# Tuning a nanobody against an RNA polymerase alpha subunit C-terminal domain-containing protein

Target sequence: MLINYTFNEETATELAGTEFEGPFDCVTVRLYKCFEISDEENYGETKKVCRTVAFVVTEDYVDHIEMRSAFSSYIEAREYFEFIRKKLFGSAPIIYLESIPYKTSSQLFYAGLKTLADINSATDARLLAIKGIGPASLKKLRNSISDLQTKLLYSDE

Starting nanobody (VHH): DVQLVESGGGVVQPGGSLRLSCVASGYTFSRISFGWYRQAPGKEREKVAHIYPFGITYYADSAKGRFTISRDESKNTVYLQMNSLRPEDTAAYYCRAYVASLFRSYWGQGTLVTVSS

Here is the predicted structure of the unmutated complex.
């Protein structure tokens, strides 16, 4: 199911993509359907034939593209694409949570909780121990991450 | 869609200063992260500076101490103040917007900066 393949953007069609922004890295995770064009001769005429040969997940940086993995199966490639998106989502800064006041984000930041993954892995007890974080603020924080994660599901189009 | 219009590029002598502007429209300005990138002829595009919502900033090593990124909410504009310019700062400068809730970025068309004697 994993295959050895050399990615060629010229013979690929983007099926999905999601952009992530970090302090120094901007990366787009993309899912491609990759094809091969060949000539087929019928009745003295040459026709071009397009054949799917791979499904590829890439990380596209501003200045280059890195192939992460290639698959013979769309389903496996899609699952890997979703896995990478989930990992990168967890690395997003908490300041991307639009419904959370700056003061709350600042308190979390100084407590060492800088990313969405930091919040998700922290217990409710840990978060409630931070000055200025009460049950209502905690609920809003958890809901804000959940809402953003839902938007991730629809962002690949 | 977010639309970005850069301006402020030009020709300047070494040691001079320029201020680039990037006017953004099509999304709530306060929720957009912005970056300035540059690409010199024959080189790859590189990030110069970044500004998050709430005004948190980052700079590439080549820009620290000379360049300042800022945002003006009232004018929907992001600036790059470039001081102590050197010939190696010659490049096309691009504004990039990132909208986290859409997981998508947008680019301006660029503005040219030339630093020469």
């Amino acid at each position: 199911m994993l295959i050895n393949y050399t990615f060629n953007e010229e013979t690929a069609t983007e099926l999905a993509g999601t952009e992530f922004e970090g302090p120094f890295d901007c990366v787009t995770v993309r899912l491609y359907k990759c094809f091969e064009i060949s000539d087929e001769e019928n009745y003295g005429e040459t026709k071009k034939v397009c054949r799917t040969v791979a499904f590829v997940v890439t990380e596209d940086y501003v200045d280059h593209i890195e192939m992460r993995s290639a698959f013979s199966s769309y389903i496996e490639a899609r699952e890997y694409f979703e896995f990478i998106r989930k990992k990168l989502f967890g690395s997003a800064p908490i300041i991307y949570l639009e419904s959370i006041p700056y003061k709350t984000s600042s308190q979390l930041f100084y407590a060492g909780l800088k990313t969405l993954a930091d919040i998700n892995s922290a217990t409710d007890a840990r978060l409630l121990a931070i000055k200025g974080i009460g049950p209502a603020s905690l609920k809003k924080l958890r809901n804000s991450i959940s809402d953003l994660q839902t938007k991730l599901l629809y962002s690949d189009e | 869609d977010v639309q970005l219009v850069e301006s402020g590029g030009g020709v300047v002598q070494p040691g001079g200063s320029l201020r680039l502007s990037c006017v953004a429209s099509g999304y709530t300005f306060s929720r957009i992260s912005f970056g300035w990138y540059r690409q010199a002829p024959g080189k790859e595009r590189e990030k110069v500076a970044h500004i998050y919502p709430f005004g948190i900033t980052y700079y590439a090593d080549s820009a620290k101490g000379r360049f300042t990124i800022s945002r003006d909410e009232s004018k929907n504009t992001v600036y790059l103040q470039m001081n102590s310019l050197r010939p190696e700062d010659t490049a096309a400068y691009y504004c990039r917007a990132y909208v986290a809730s859409l997981f998508r970025s947008y680019w301006g068309q660029g503005t040219l900066v030339t630093v020469s004697s």

The target is an RNA polymerase alpha subunit C-terminal domain-containing protein from Pectobacteriaceae, possibly just one domain of it. The site includes a strand carrying the acidic E19 and E21, the loop from G22 to C26, and a largely hydrophobic helical surface with F89, I95, Y96, L116, L148 and L152. Other target loops contribute V62, D63 and E98.

All structures and binding outcomes here come from computation, not measurement. Residues are numbered sequentially along each chain, with no antibody numbering scheme. Every mutation is in the binder, and each round is compared with the baseline, the best design up to that point.

## Round 1: Y98N

What happens when Y98N replaces a CDR3 tyrosine with a small amide?

The variant is predicted to bind far more weakly, and the starting design remains the baseline. Binder Y98 lies against target E19, F20, E21 and Y96 and hydrogen bonds to the E19 backbone. With asparagine, no reliable complex emerges, probably because the short side chain cannot fill the ring's space.

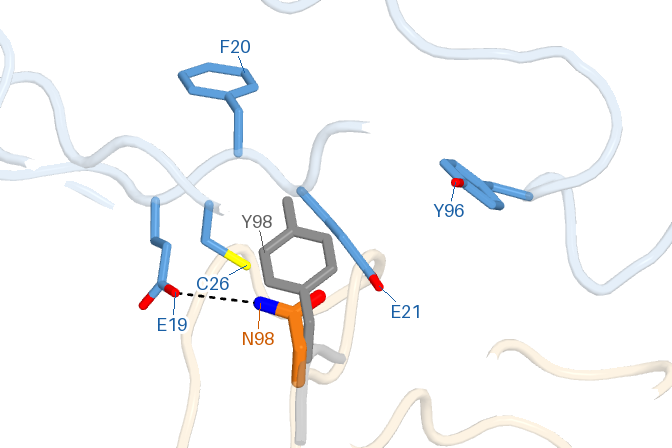
Y98N beside target E19, F20, E21 and Y96, with the old side chain in gray, the new one in orange and target residues in blue. In every panel, a dashed line is a polar contact in that particular model; some don't hold up in repeat predictions, and the text doesn't count them.

## Round 2: R31K

Does it matter if R31K exchanges one positive side chain for another in CDR1?

The predicted effect is neutral, so the baseline keeps arginine. Lysine makes the same salt bridge with target E98, and binder Y27 gains a hydrogen bond to that residue. Either cation appears to suit this carboxylate.

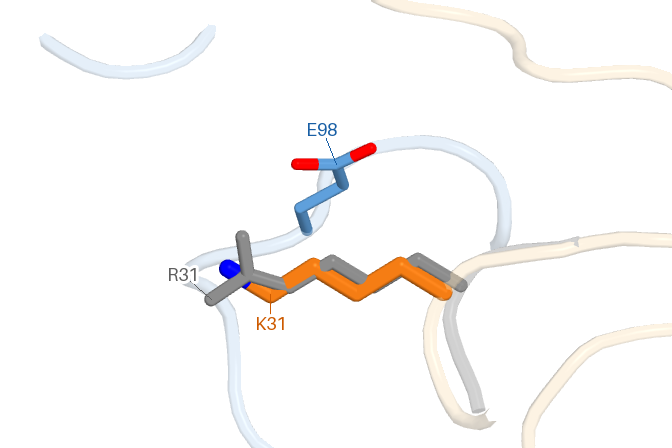
R31K next to target E98.

## Round 3: Y58T/Y98R/A100V/S101W

How does the design fare with Y58T/Y98R/A100V/S101W, one mutation in CDR2 and three in CDR3?

The predicted effect is strongly negative, and none is kept. In the baseline, binder Y58 rests on target P23 and F24, binder Y98 lines the strand, and binder A100 meets target Y96, while binder S101 makes only glancing contact. The variant cannot be placed with confidence. Losing Y98 is a plausible cause given round 1, but the others may contribute.

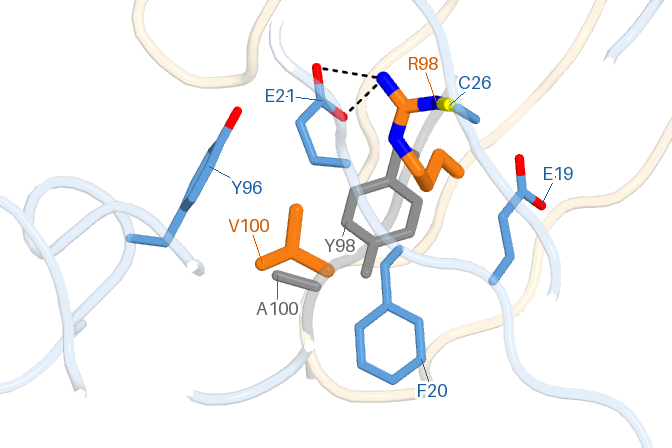
Y98R and A100V with target E19, F20, E21, C26 and Y96.

## Round 4: H50F

What follows when H50F turns a polar CDR2 ring into a nonpolar one?

The nanobody is predicted to bind more tightly, and H50F enters the baseline. Histidine touches target E21 and hydrogen bonds to it. Phenylalanine gives up that bond but extends its packing to target G22 and P23, while binder Y37 supplies a new hydrogen bond to E21. The gain may come from covering more of the loop without leaving the carboxylate short of partners.

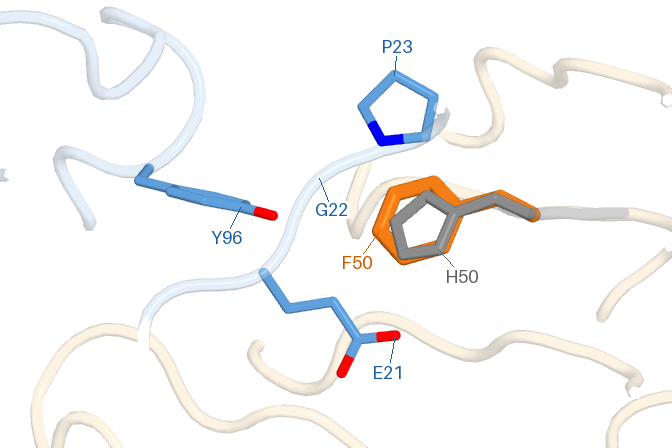
H50F among target E21, G22, P23 and Y96.

## Round 5: Y27W/Y52G/F54Q/L102F

Where does Y27W/Y52G/F54Q/L102F, which alters all three CDRs, leave the design?

It is predicted to bind more weakly, so the baseline stands. Binder Y52 covers target P23, P93, I95 and Y96, and glycine loses all of that. Binder Q54 keeps contact with target Y102 but not I95. Neither W27 nor F102 of the binder finds substantial contact. Stripping the side chain from position 52 looks costly, though this round does not isolate it.

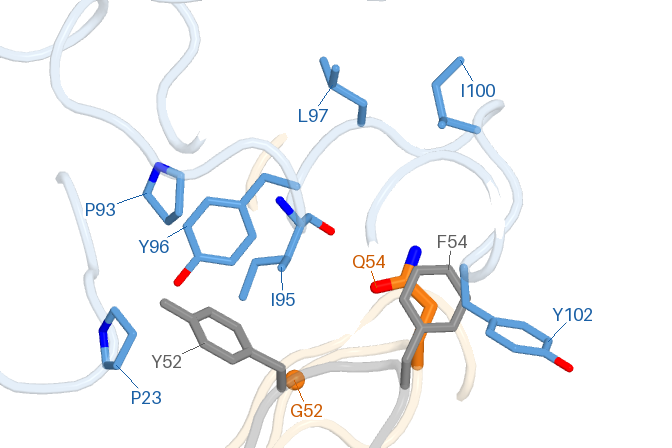
F54Q and Y52G facing target P23, P93, I95, Y96 and Y102.

## Round 6: F54Y

What does the hydroxyl added by F54Y do in CDR2?

Predicted binding stays about the same, and the mutation is not adopted. Tyrosine keeps the ring's contacts with target I95 and Y102 and adds a hydrogen bond to the backbone of target I100. That bond may only repay the cost of taking both polar groups out of water.

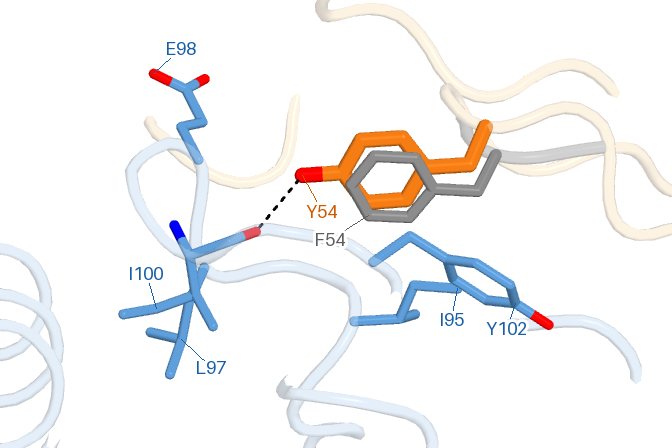
F54Y near target I95, I100 and Y102.

## Round 7: Y52M

How does Y52M, a flexible thioether in place of a CDR2 ring, compare?

Its predicted effect is positive, and it joins H50F in the baseline. Methionine touches the same target residues as tyrosine, P23, P93, I95 and Y96, while binder I56 loses contact with target Y102. The contacts alone do not explain the gain, although a flexible nonpolar chain may fit this patch more comfortably.

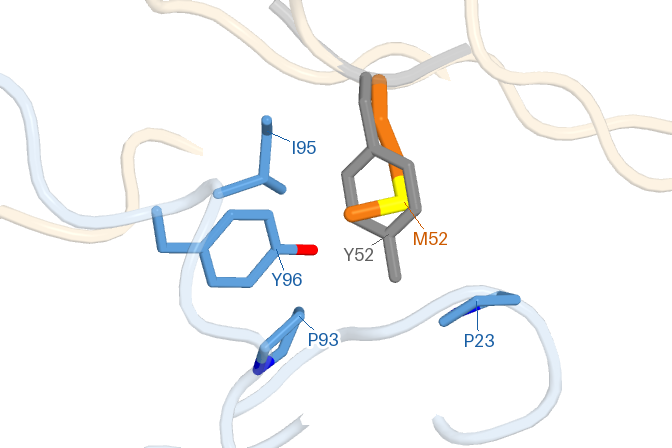
Y52M against target P23, P93, I95 and Y96.

## Round 8: F50H/M52D/Y58A/A100P

What comes of F50H/M52D/Y58A/A100P, spread over CDR2 and CDR3?

This variant is predicted to bind much more weakly and is set aside. Binder H50 regains its hydrogen bond to target E21, but binder Y37 and K47 lose their polar links to it. Binder D52 leaves the hydrophobic patch, A58 retains only target F24, and P100 still meets target Y96.

New contacts elsewhere, including a hydrogen bond from binder S33 to target Y96, do not compensate. Undoing H50F and putting a charge at position 52 probably both hurt.

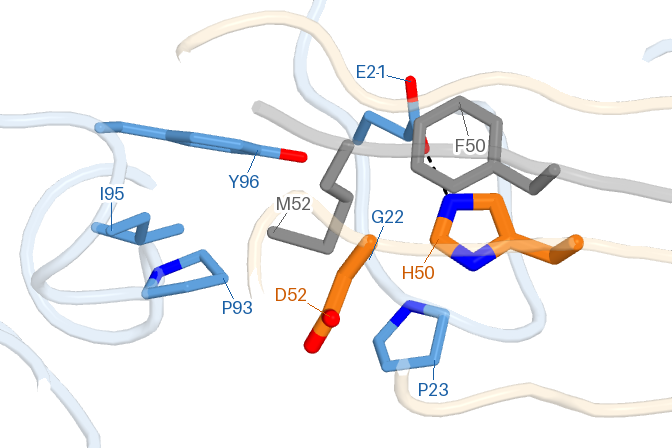
F50H and M52D with target E21, G22, P23, P93, I95 and Y96.

## Round 9: Y58E

Does Y58E, which brings a negative charge into CDR2, change anything?

The design is predicted to bind about as tightly as before, and the baseline is unchanged. Glutamate lies against target P23 and F24 just as tyrosine does, which suggests that this contact does not need an aromatic ring.

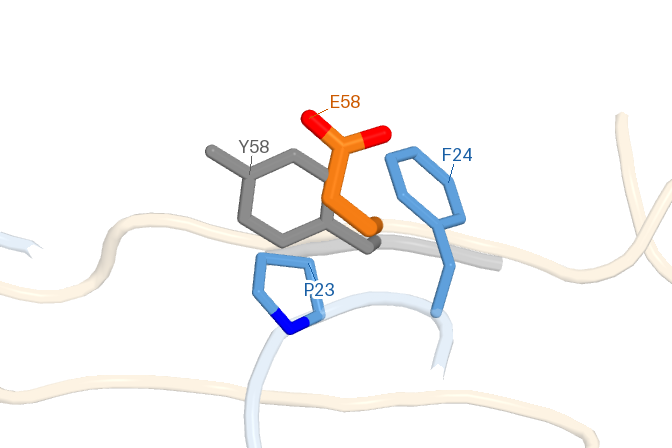
Y58E beside target P23 and F24.

## Round 10: R31K/S33A/I56P/L102Q

How does the nanobody respond to R31K/S33A/I56P/L102Q across its three CDRs?

The predicted effect is large and negative, so the set is dropped. In the baseline, binder R31 contacts target E98 and binder I56 contacts target I95, while binder S33 and L102 only graze the surface. The variant has no dependable binding geometry. Since R31K alone is neutral in round 2, a proline distorting CDR2 is one possible cause, untested by itself.

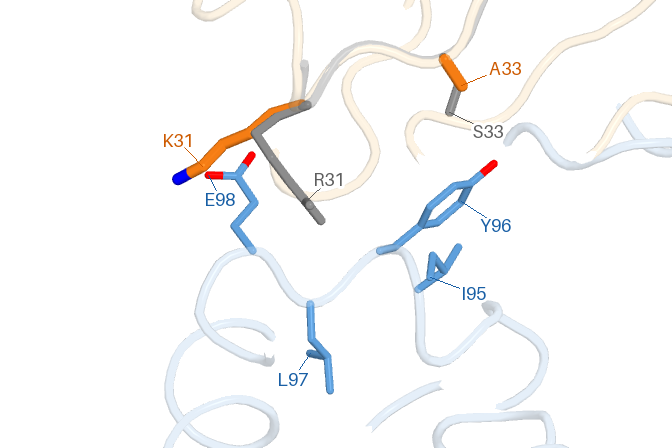
R31K and S33A, overlaid on the baseline's pose, with target I95, Y96, L97 and E98.

## Round 11: S33A/P53R/Y58N/A100W

What results from S33A/P53R/Y58N/A100W, which also touches every CDR?

Tighter binding is predicted, and all four mutations pass into the baseline. Where binder A100 reaches only target Y96, tryptophan also reaches F89, A92, L116 and L148, a nonpolar surface well suited to a broad indole. Binder R53 lies on target Y96, whereas proline only brushes I95. Binder N58 keeps target F24 but loses P23, and binder position 33 shifts its faint contact from target Y96 to E21.

The framework adjusts too. Binder Y37 and K47 give up their polar links to target E21 and hydrogen bond to target D25 and the F24 backbone, respectively. The tryptophan looks important, but this round cannot divide the credit.

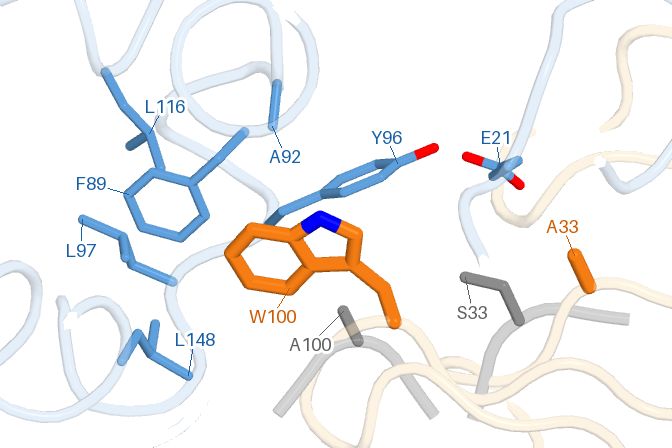
A100W and S33A with target E21, F89, A92, Y96, L116 and L148.

## Round 12: F103D

What if F103D puts a carboxylate in place of a CDR3 phenyl ring?

Far weaker binding is predicted, and phenylalanine stays. Binder F103 nestles among target T18, F89, K151, L152 and S155, and with aspartate no credible complex is found. Although target K151 offers an opposite charge, a short, strongly hydrated side chain is probably a poor substitute for the ring's packing.

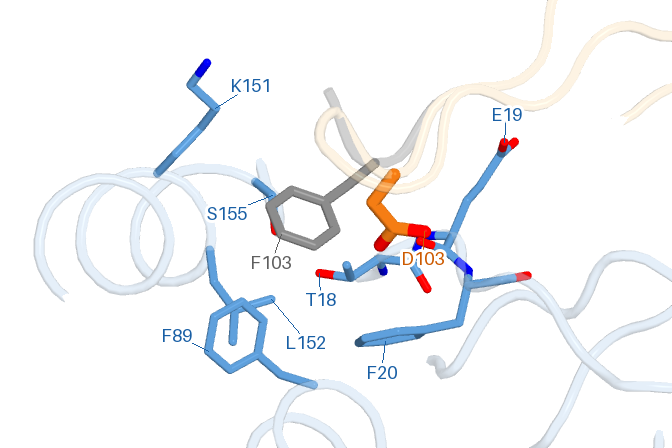
F103D, overlaid on the baseline's pose, among target T18, F89, K151, L152 and S155.

## Round 13: F54A

What if F54A trims a CDR2 phenylalanine to a methyl group?

There is little predicted change, and the baseline keeps F54. The ring now sits on target I95 and Y96, and alanine makes no lasting contact. Together with F54Y, this suggests that the position contributes little despite touching the target.

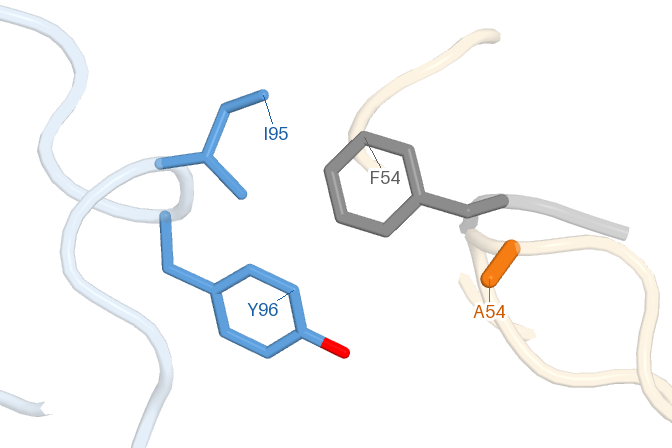
F54A near target I95 and Y96.

## Round 14: R53K

Does it matter if R53K exchanges arginine for lysine in CDR2?

The predicted effect is sharply negative, so arginine is retained. Binder R53 rests on target Y96, whereas the lysine variant has no trustworthy placement. Arginine's flat guanidinium may suit the aromatic ring better. Earlier baselines form a modelled complex with proline here, however, so losing this contact does not fully explain the drop.

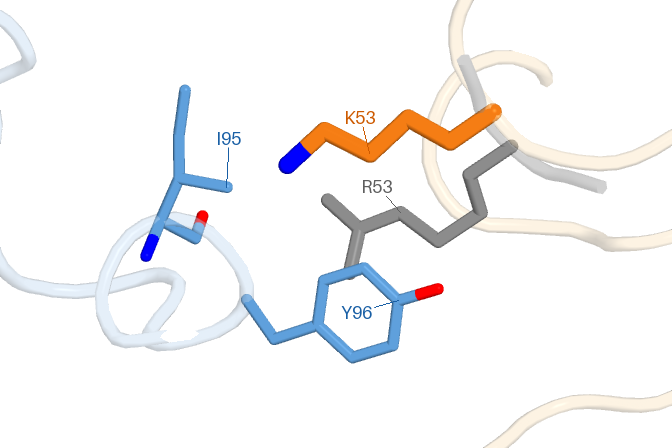
R53K, overlaid on the baseline's pose, beside target I95 and Y96.

## Round 15: S30G

How does S30G, which removes a small CDR1 side chain, turn out?

The nanobody is predicted to bind far more weakly, and serine stays. Binder S30 has no persistent contact with the target, yet the glycine variant cannot be positioned reliably. Contacts offer no explanation, though extra backbone freedom might unsettle the loop.

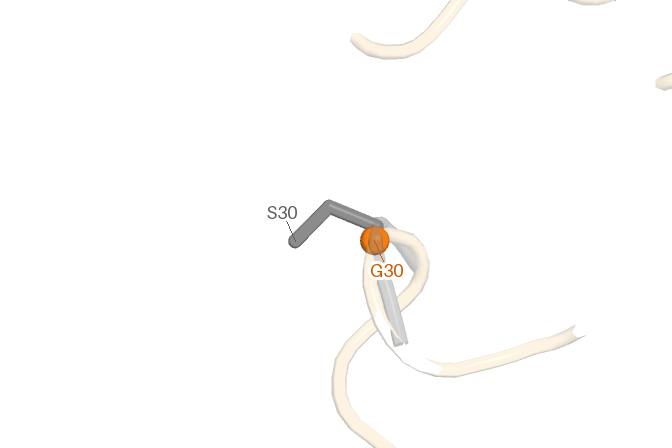
S30G, overlaid on the baseline's pose, with no target residue near enough to draw.

## Round 16: W100P

What is the effect of W100P, a proline for the CDR3 tryptophan?

It is predicted to be strongly negative, and the baseline holds. Proline keeps target Y96 but loses F89, A92, L116 and L148. Binder K47 also returns to its salt bridge with target E21 and releases the F24 backbone. This single mutation supports a major role for the indole, although proline's backbone constraint may add to the loss.

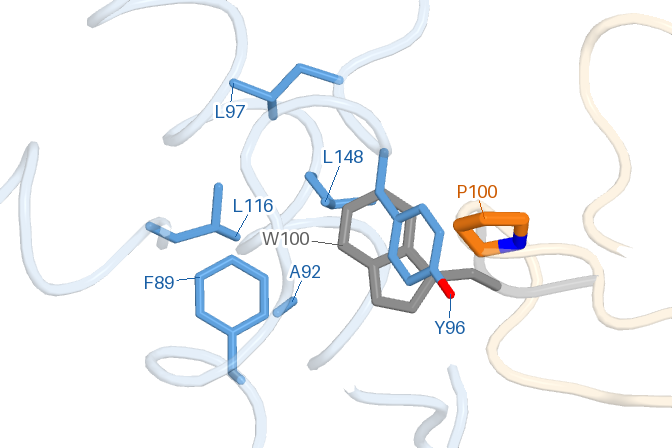
W100P facing target F89, A92, Y96, L116 and L148.

## Round 17: A33K

What does A33K bring, with its long, positive side chain in CDR1?

The variant is predicted to bind much more weakly and is not carried forward. Alanine only skims target E21, while lysine forms a salt bridge with it. But binder F50 loses contact with target E21 and C26, and binder K47 with target D25. Lysine seems to crowd its neighbours, at a cost that the salt bridge and other new contacts do not repay.

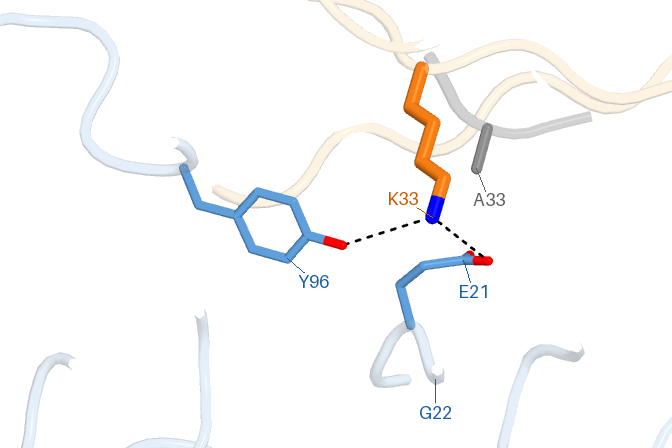
A33K with target E21, G22 and Y96.

## Round 18: F103L

How does F103L, an aliphatic side chain for an aromatic one in CDR3, compare?

The predicted effect is heavily negative, and F103 remains. Of the ring's target partners, T18, F89, K151, L152 and S155, leucine keeps only L152. The nanobody also shifts, parting binder M52 from target E21 and binder W107 from target V62. Taken with F103D, this implies that size and shape matter here as well as hydrophobicity.

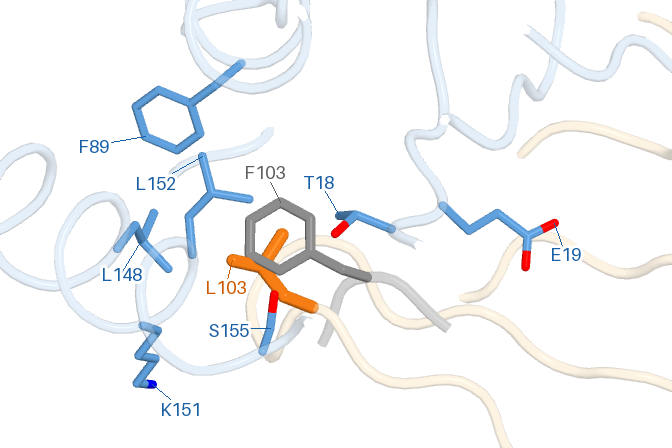
F103L among target T18, F89, K151, L152 and S155.

## The resulting design

The best design is the baseline from round 11, carrying S33A/H50F/Y52M/P53R/Y58N/A100W. It is predicted to bind far more tightly than the starting nanobody, and its interface is modelled with confidence.

Final sequence: DVQLVESGGGVVQPGGSLRLSCVASGYTFSRIAFGWYRQAPGKEREKVAFIMRFGITNYADSAKGRFTISRDESKNTVYLQMNSLRPEDTAAYYCRAYVWSLFRSYWGQGTLVTVSS

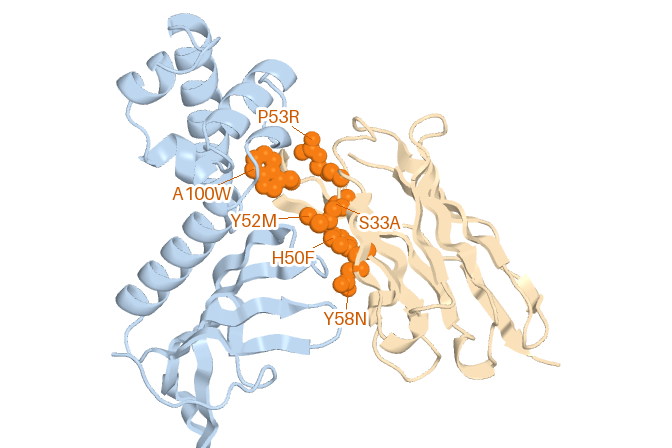
The whole final complex, with the target in pale blue, the binder in pale orange and the side chains that differ from the start as orange spheres.

## What this target wants from a binder

The predictions favor three large aromatic residues in the binder's CDR3. Y98 lies along the target strand from E19 to E21, W100 covers the hydrophobic surface around target F89, Y96 and L148, and F103 fits between target T18, F89 and L152. Every variant that replaces one of these rings is predicted to bind far more weakly.

In the binder's CDR2, they favor phenylalanine over histidine at 50, methionine over tyrosine at 52, and arginine over lysine at 53. Positions 54 and 58 appear tolerant. Polar contacts surround this core, with binder R96 and S105 meeting target E19, binder Y27, R31 and S101 meeting target E98, and binder Y37 and K47 holding the target loop at F24 and D25. Most of these are not tested individually.

The predictions argue against shrinking the CDR3 rings, putting lysine in place of a small residue at binder position 33, and introducing glycine at 30. Glycine or aspartate at 52 and proline at 56 are also suspect, though they appear only in combinations. Overall, the modelled gains go with well-fitted nonpolar packing, while the hydrogen bond of F54Y and the salt bridge of A33K bring no predicted benefit.